# Fitting an antibody Fv to an iron-sulfur cluster assembly accessory protein

This site asked a binder to handle several kinds of chemistry at once. The target, an iron-sulfur cluster assembly accessory protein from Nitrospirota, presented hydrophobic patches, a glycine-rich stretch with accessible backbone, and closely interspersed acidic and basic side chains. All statements here about structure and binding come from computational predictions, not measurements.

Target sequence: MDATTTYPVVLTGNAIKEVKRIMSDNKIAGGGLRIGVTGGGCAGFTYTLNFDNEVRSDDQTYEVEGIKVIIDMKSALYLHGTTVDYTSGLTGGGFRFINPQAKGSCGCGSSFTA

Starting Fv: VH: QVQLVQSGAEVKKPGSSVKVSCKASGYIFPFYVMHWVRQAPGQGLEWIGYIYPGMGKAEYNQKFKDKATITADESTNTAYMELSSLRSEDTAVYYCAREDYVLAYWGQGTLVTVSS VL: DIQMTQSPSTLSASVGDRVTITCSASSSVRFLHWYQQKPGKAPKLLIYTASNLASGVPARFSGSGSGTEFTLTISSLQPDDFATYYCHQDDLLSFTFGQGTKVEVK

Structure prediction before any mutation:
Amino acid sequence: MDATTTYPVVLTGNAIKEVKRIMSDNKIAGGGLRIGVTGGGCAGFTYTLNFDNEVRSDDQTYEVEGIKVIIDMKSALYLHGTTVDYTSGLTGGGFRFINPQAKGSCGCGSSFTA
Amino acid sequence: QVQLVQSGAEVKKPGSSVKVSCKASGYIFPFYVMHWVRQAPGQGLEWIGYIYPGMGKAEYNQKFKDKATITADESTNTAYMELSSLRSEDTAVYYCAREDYVLAYWGQGTLVTVSS
Amino acid sequence: DIQMTQSPSTLSASVGDRVTITCSASSSVRFLHWYQQKPGKAPKLLIYTASNLASGVPARFSGSGSGTEFTLTISSLQPDDFATYYCHQDDLLSFTFGQGTKVEVK
């Protein structure tokens, strides 16, 4: 049964699995996954993924399968409707950001490899 | 506790280059964007650019695109900024600062003096 | 680029005074931060996103504003507060600091 959850960012099963692996491999206990953007110059922004225990007063937080997801107010404006996926394969692995607000691939198709 | 420790002061002649280091500790280095900001004597703060080490992606203020080269070494948790073709106007304190939404963590600064 | 203009450039004040510093943007900004800097030291974050106190910052500091006009207020100036204050905006296309406001002993 699909829940009508209005989370600003959706993680796929592959993304969740990889986040948990990274947290386990780096011994990150009790931390959260911070998903964000920063200015990237050319035509958009750079997607960021990091692990942080600190939640600021203007952060949006929610939990997905035991992962605390943290999104700052600025990033939420740009990430709303974004799906984060993880792909592994012969060409290497990486997180993918599928953002319906993005028009091109310059800087917005960036991936993070652990 | 997040720490950013920069290399020591440099005195350089015009036309030479300098490479400033910023060694990070207390966090997982590739996951966070590292910025470089300068401050000329008696002046305000000026953004140079950043690197996101996990992606190997650097971006620059247009003013500094032909002056600065920002790199990182994940094996030593160290960010670098190289300034080329130094001029007296490049005399400044150069700071590294880690972004996590906001620039909350700053290195102690590296004074680069360019004099003939 | 969004240009940030601080007012005043220099302010003379006494311990106990209420101090107000203004930051004006050339166009609307969503995310504005305030930093304190003492001579020979790196900037220190005071306020993030217009009005949120950074960890360890005394409650006498406050921030307000939106759009193009922002203020930093020190409700009762202390000796430790003589410093230069910078506003900083970070939208996705630029990172811009104000020119600074020096608060000095009257």

HC and LC mark the antibody's heavy and light chains, and residues without either label belong to the target. Numbering is sequential along each chain. Each design was built on the best one so far, called the reference, and compared with it.

## 1. HC P30F

HC P30, in CDR-H1, only grazed F112. In predicted binding, the phenylalanine variant underperformed the reference. It could not be placed reliably on the target, so no contacts explained the loss, though proline may have helped shape the loop.

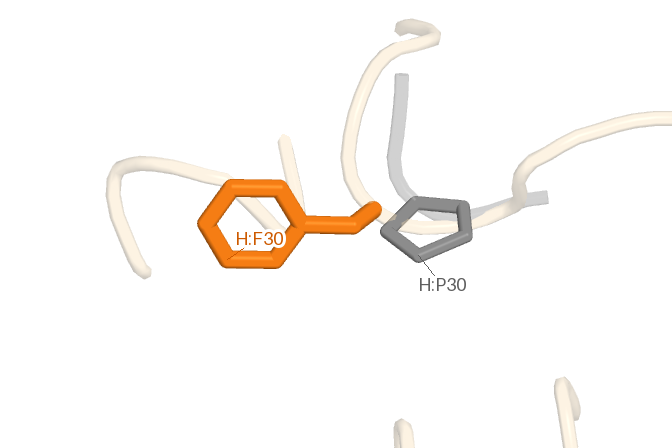
HC P30F, with no target residue near enough to draw; close-ups show the old side chain in gray, the new one in orange and target residues in blue. Each close-up shows one of several predicted models, with close polar atoms joined by dashes; some don't hold up in repeat predictions, and the text doesn't count them.

## 2. HC V33P

HC V33, also in CDR-H1, lightly touched T38 and T48. The proline variant showed reduced predicted binding, and its position on the target was uncertain. Proline removes a backbone NH and restricts the chain, which may have distorted the base of the loop.

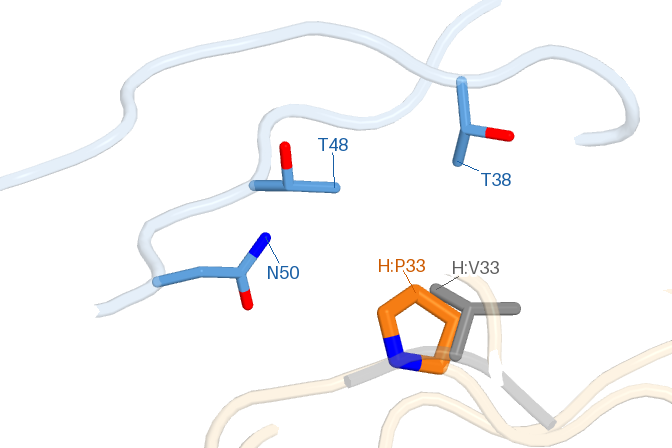
HC V33P with target T38, T48 and N50.

## 3. LC R30F

LC R30, in CDR-L1, brushed L77 and Y78. Binding-wise, the phenylalanine variant was predicted to be about unchanged, and it was not kept. The ring found no consistent contact, suggesting that nearby hydrophobic residues were not enough to give it a place to pack.

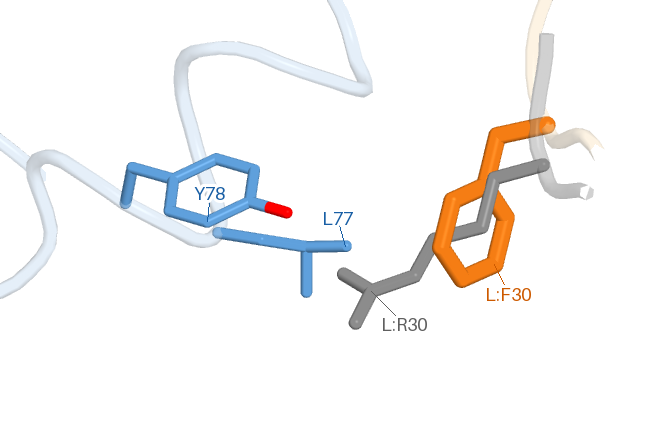
LC R30F with target L77 and Y78.

## 4. LC L92F

LC L92, in CDR-L3, lay against V37, T38, G39, F45, K74 and Y78. With phenylalanine there, modelled binding fell short of the reference. No dependable complex emerged, perhaps because the larger, rigid ring did not fit the space that leucine had filled.

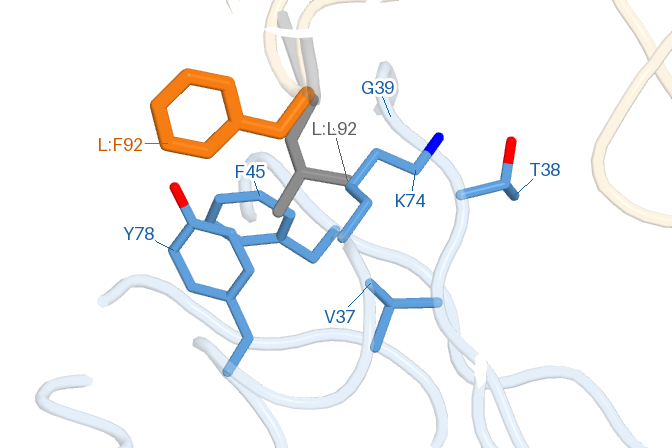
LC L92F with target V37, T38, G39, F45, K74 and Y78.

## 5. HC K57P

HC K57, in CDR-H2, rested against T46 and hydrogen-bonded to it. The proline variant showed weaker predicted binding and no well-defined placement. Proline could not offer lysine's reach or its donor group, and it may also have strained the backbone.

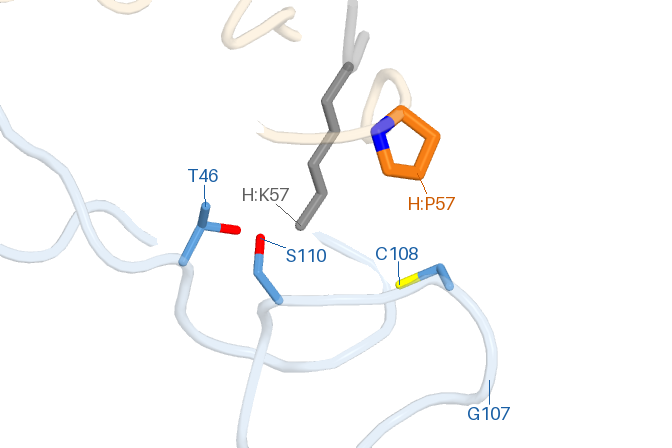
HC K57P with target T46, G107, C108 and S110.

## 6. LC R30W

Tryptophan replaced LC R30, which had only marginal contact with L77 and Y78. Binding-wise, this variant was predicted to be impaired. Its docking was unresolved, but since phenylalanine had been tolerated, the bulk of the indole seemed a likelier cause than the lost charge.

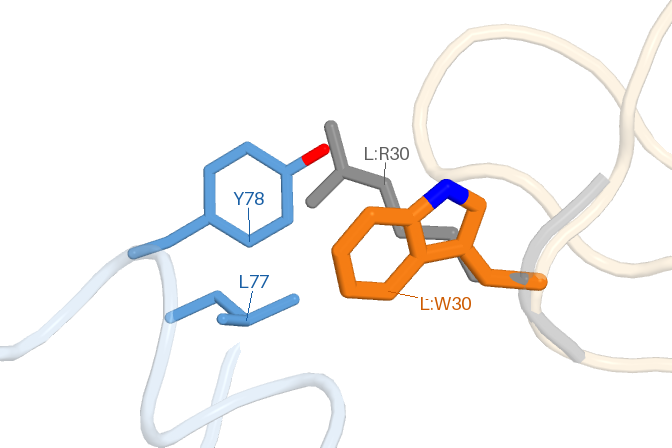
LC R30W with target L77 and Y78.

## 7. LC F31Y

LC F31, in CDR-L1, sat against the helical residues M73, K74 and L77. The tyrosine variant's computed binding trailed the reference. There was no trustworthy geometry to inspect, but the added hydroxyl may have been crowded or buried without a partner.

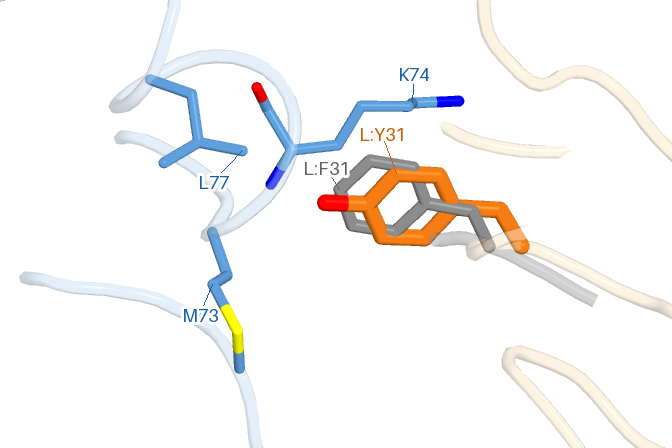
LC F31Y with target M73, K74 and L77.

## 8. HC D100T

HC D100, in CDR-H3, made a salt bridge and a backbone hydrogen bond with R56, while lying close to the like-charged D52. The threonine variant showed improved predicted binding and became the reference.

HC T100 packed against R34. A small neutral side chain probably relieved repulsion from D52, and that relief apparently outweighed the lost salt bridge.

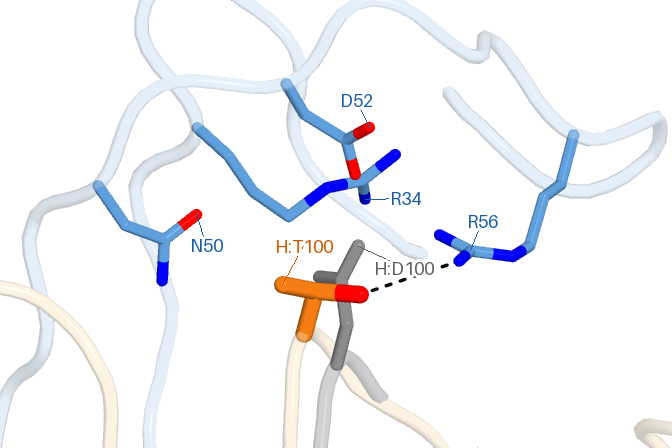
HC D100T with target R34, N50, D52 and R56.

## 9. LC F31Y

This mutation recurred with HC D100T in place, where LC F31 still contacted M73, K74 and L77. Predicted binding was severely impaired. Again no reliable complex formed in the model, and the agreement across two backgrounds suggested a local problem with the hydroxyl.

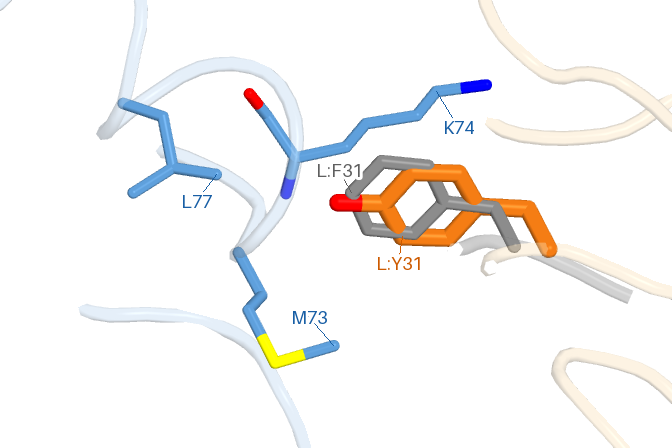
LC F31Y beside target M73, K74 and L77.

## 10. HC E99Q

HC E99, in CDR-H3, hydrogen-bonded to T38. The glutamine variant's modelled binding fell far below the reference, with no convincing placement. Glutamine is nearly the same size, so the charge or the second acceptor oxygen probably mattered.

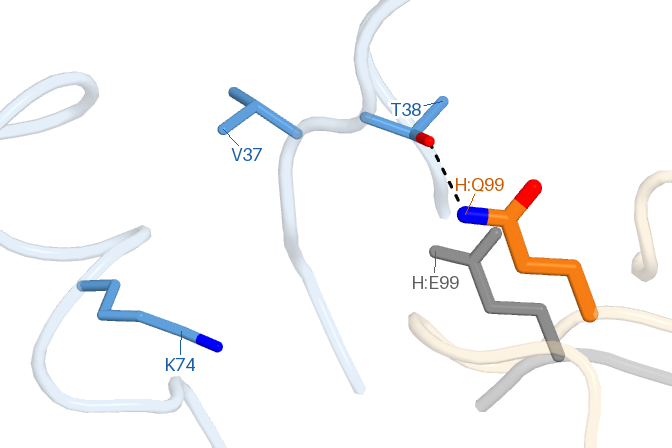
HC E99Q with target V37, T38 and K74.

## 11. LC L92I

LC L92 contacted V37, T38, G39, F45, K74 and Y78, and shared a backbone hydrogen bond with G40. The isoleucine variant showed essentially unchanged predicted binding and was not carried forward.

LC I92 touched V37, G44, F45 and Y78, while HC M55 lost contact with S111 and HC E59 with G41. The position seemed to accept a reshaped aliphatic side chain more readily than an aromatic one.

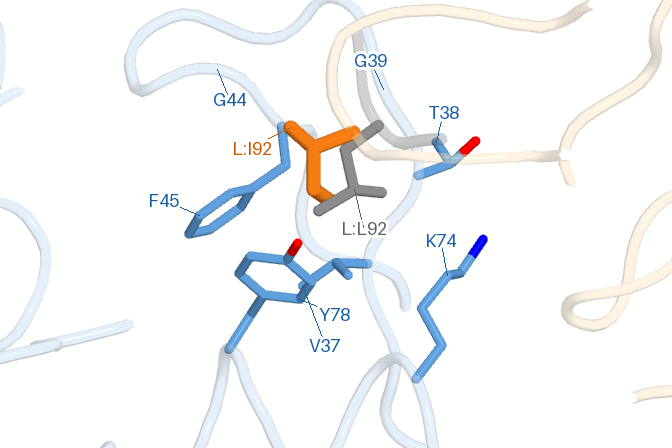
LC L92I with target V37, T38, G39, G44, F45, K74 and Y78.

## 12. LC Y48W

The framework residue LC Y48 lay against R56 and D58 and hydrogen-bonded to both the backbone and side chain of S57. Binding-wise, the tryptophan variant was predicted to be much worse. Its placement was uncertain, plausibly because the larger ring lacked the hydroxyl that had engaged S57.

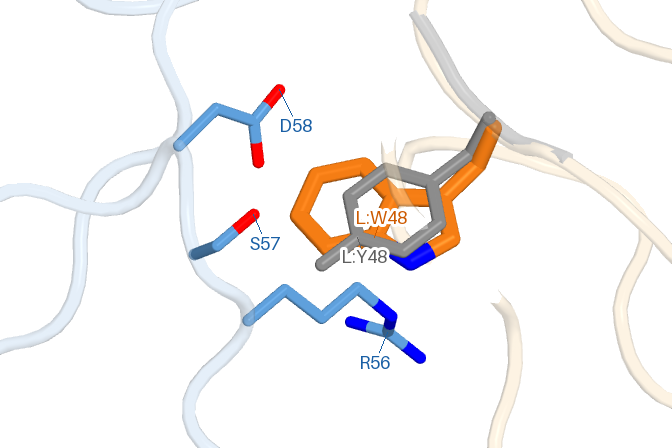
LC Y48W, laid onto the earlier design's pose, with target R56, S57 and D58.

## 13. HC I28L

HC I28, in CDR-H1, touched the target's N26 and I28. The leucine variant outperformed the reference in predicted binding, making HC I28L + HC D100T the new reference.

HC L28 kept N26 and reached F51, although HC M55 lost its contact with S111. Moving the branch point one carbon outward likely fitted the same hydrophobic volume better against the aromatic ring.

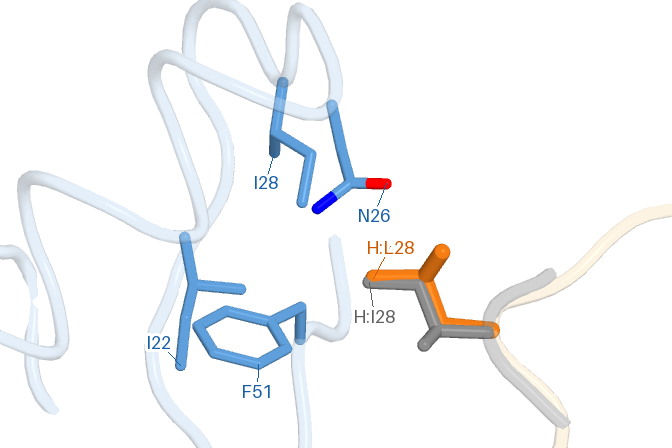
HC I28L with target I22, N26, I28 and F51.

## 14. LC D90N

LC D90, in CDR-L3, formed a salt bridge with K74. The asparagine variant showed stronger computed binding, and the mutation joined the reference.

LC N90 hydrogen-bonded to K74 through its backbone. Elsewhere, HC F31 traded packing against N50 for a backbone hydrogen bond to it, HC M55 reached F112, and HC E59 bonded to the backbone of G41. HC Y101 lost its bond to D58, and LC L92 its contact with T38. An amide may have been cheaper to bury than a carboxylate, but with so many shifts no single contact explained the gain.

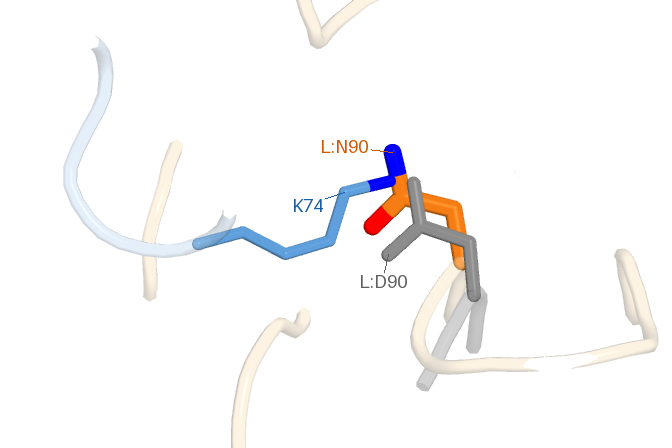
LC D90N with target K74.

## 15. LC F31E

Glutamate replaced the LC F31 ring that covered M73, K74 and L77. Binding-wise, the variant was predicted to be heavily impaired.

LC E31 touched K74 and formed a salt bridge with it, but sat near the acidic D58 and D72. HC T100 lost its hydrogen bonds to R56, and HC Y101 shifted from K74 to R34, R56 and D58. Repulsion and lost hydrophobic packing probably cost more than the ion pair returned. As with tyrosine, added polarity seemed unwelcome here.

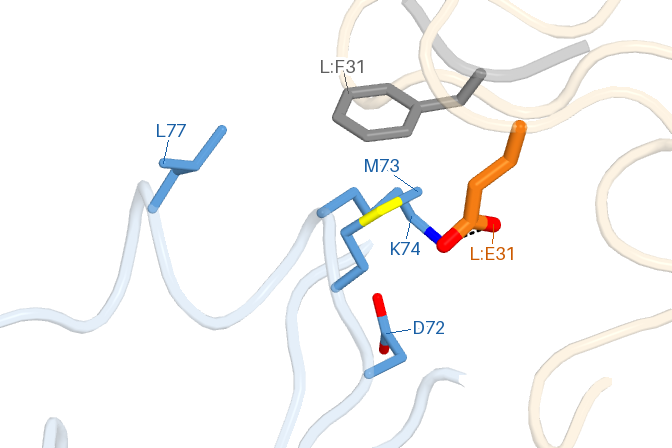
LC F31E with target D72, M73, K74 and L77.

## 16. HC T100F

In the reference, HC T100 now contacted R34 and N50 and hydrogen-bonded to R56 through both backbone and side chain. The phenylalanine variant's predicted binding lagged far behind.

The ring touched R34, D52, E54 and R56, but the hydrogen bonds were gone. HC Y101 lost K74 and HC Y105 lost E54, while HC Y50 and HC K57 gained packing against T46. Neutrality alone apparently did not suffice, and these charged surroundings seemed to suit a small polar residue.

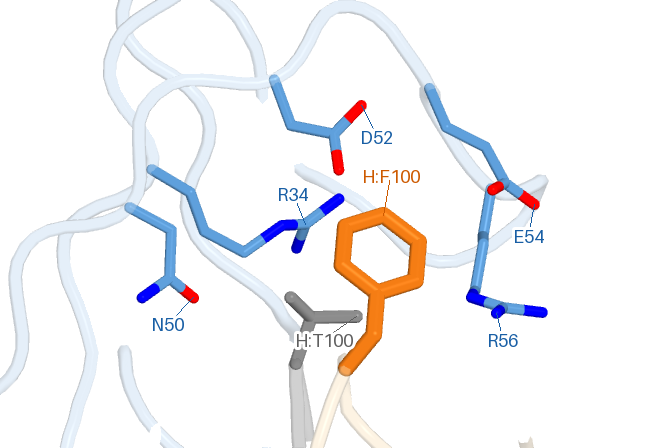
HC T100F with target R34, N50, D52, E54 and R56.

## 17. HC V102Q

HC V102, in CDR-H3, leaned on R56. The glutamine variant showed sharply reduced predicted binding.

HC Q102 hardly reached R56. The backbone bond from HC T100 to R56 and the bond from HC Y105 to E54 disappeared, and HC F31 went back from hydrogen-bonding N50 to packing against it. The compact valine may have braced CDR-H3 so that its neighbors could make their bonds.

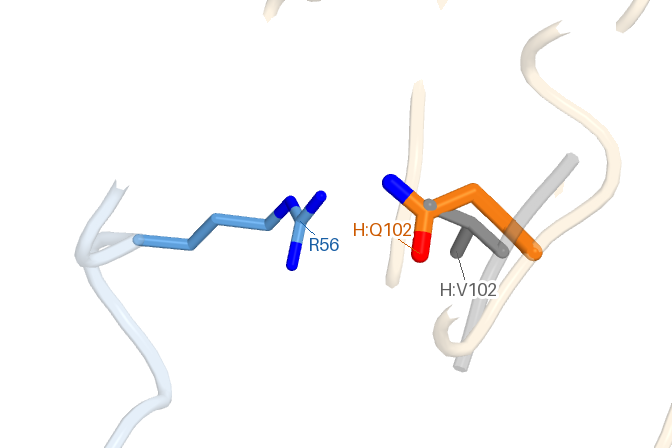
HC V102Q with target R56.

## What this target wants from a binder

The best design was HC I28L + HC D100T + LC D90N. Its predicted binding was far better than that of the starting Fv, and its interface was modelled with confidence.

Final Fv: VH: QVQLVQSGAEVKKPGSSVKVSCKASGYLFPFYVMHWVRQAPGQGLEWIGYIYPGMGKAEYNQKFKDKATITADESTNTAYMELSSLRSEDTAVYYCARETYVLAYWGQGTLVTVSS VL: DIQMTQSPSTLSASVGDRVTITCSASSSVRFLHWYQQKPGKAPKLLIYTASNLASGVPARFSGSGSGTEFTLTISSLQPDDFATYYCHQNDLLSFTFGQGTKVEVK

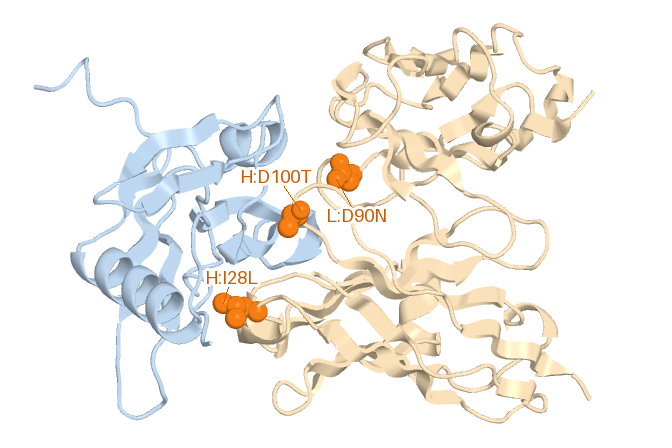
The whole final complex, with the target in pale blue, the binder in pale orange and the side chains that differ from the start as orange spheres.

On the hydrophobic patches, the predictions favored closely fitted nonpolar side chains: leucine at HC 28 against F51, phenylalanine at LC 31 against M73, K74 and L77, and leucine or isoleucine at LC 92 near Y78. HC F31, HC Y32, HC Y50 and HC Y52 also lined the target's strands, though they were never varied.

Among the charged residues, they favored small, neutral polar groups at HC 100 and LC 90, with a compact valine at HC 102 beside R56. They also favored keeping HC E99 for T38, HC K57 for T46 and LC Y48 for S57, so removing charge was not a general rule.

The predictions argued against proline at HC 33 or HC 57, added polarity at LC 31, phenylalanine at HC 30, HC 100 or LC 92, and tryptophan at LC 30 or LC 48. On this mixed surface, they suggested weighing any salt bridge against the like charges nearby and the packing it would replace.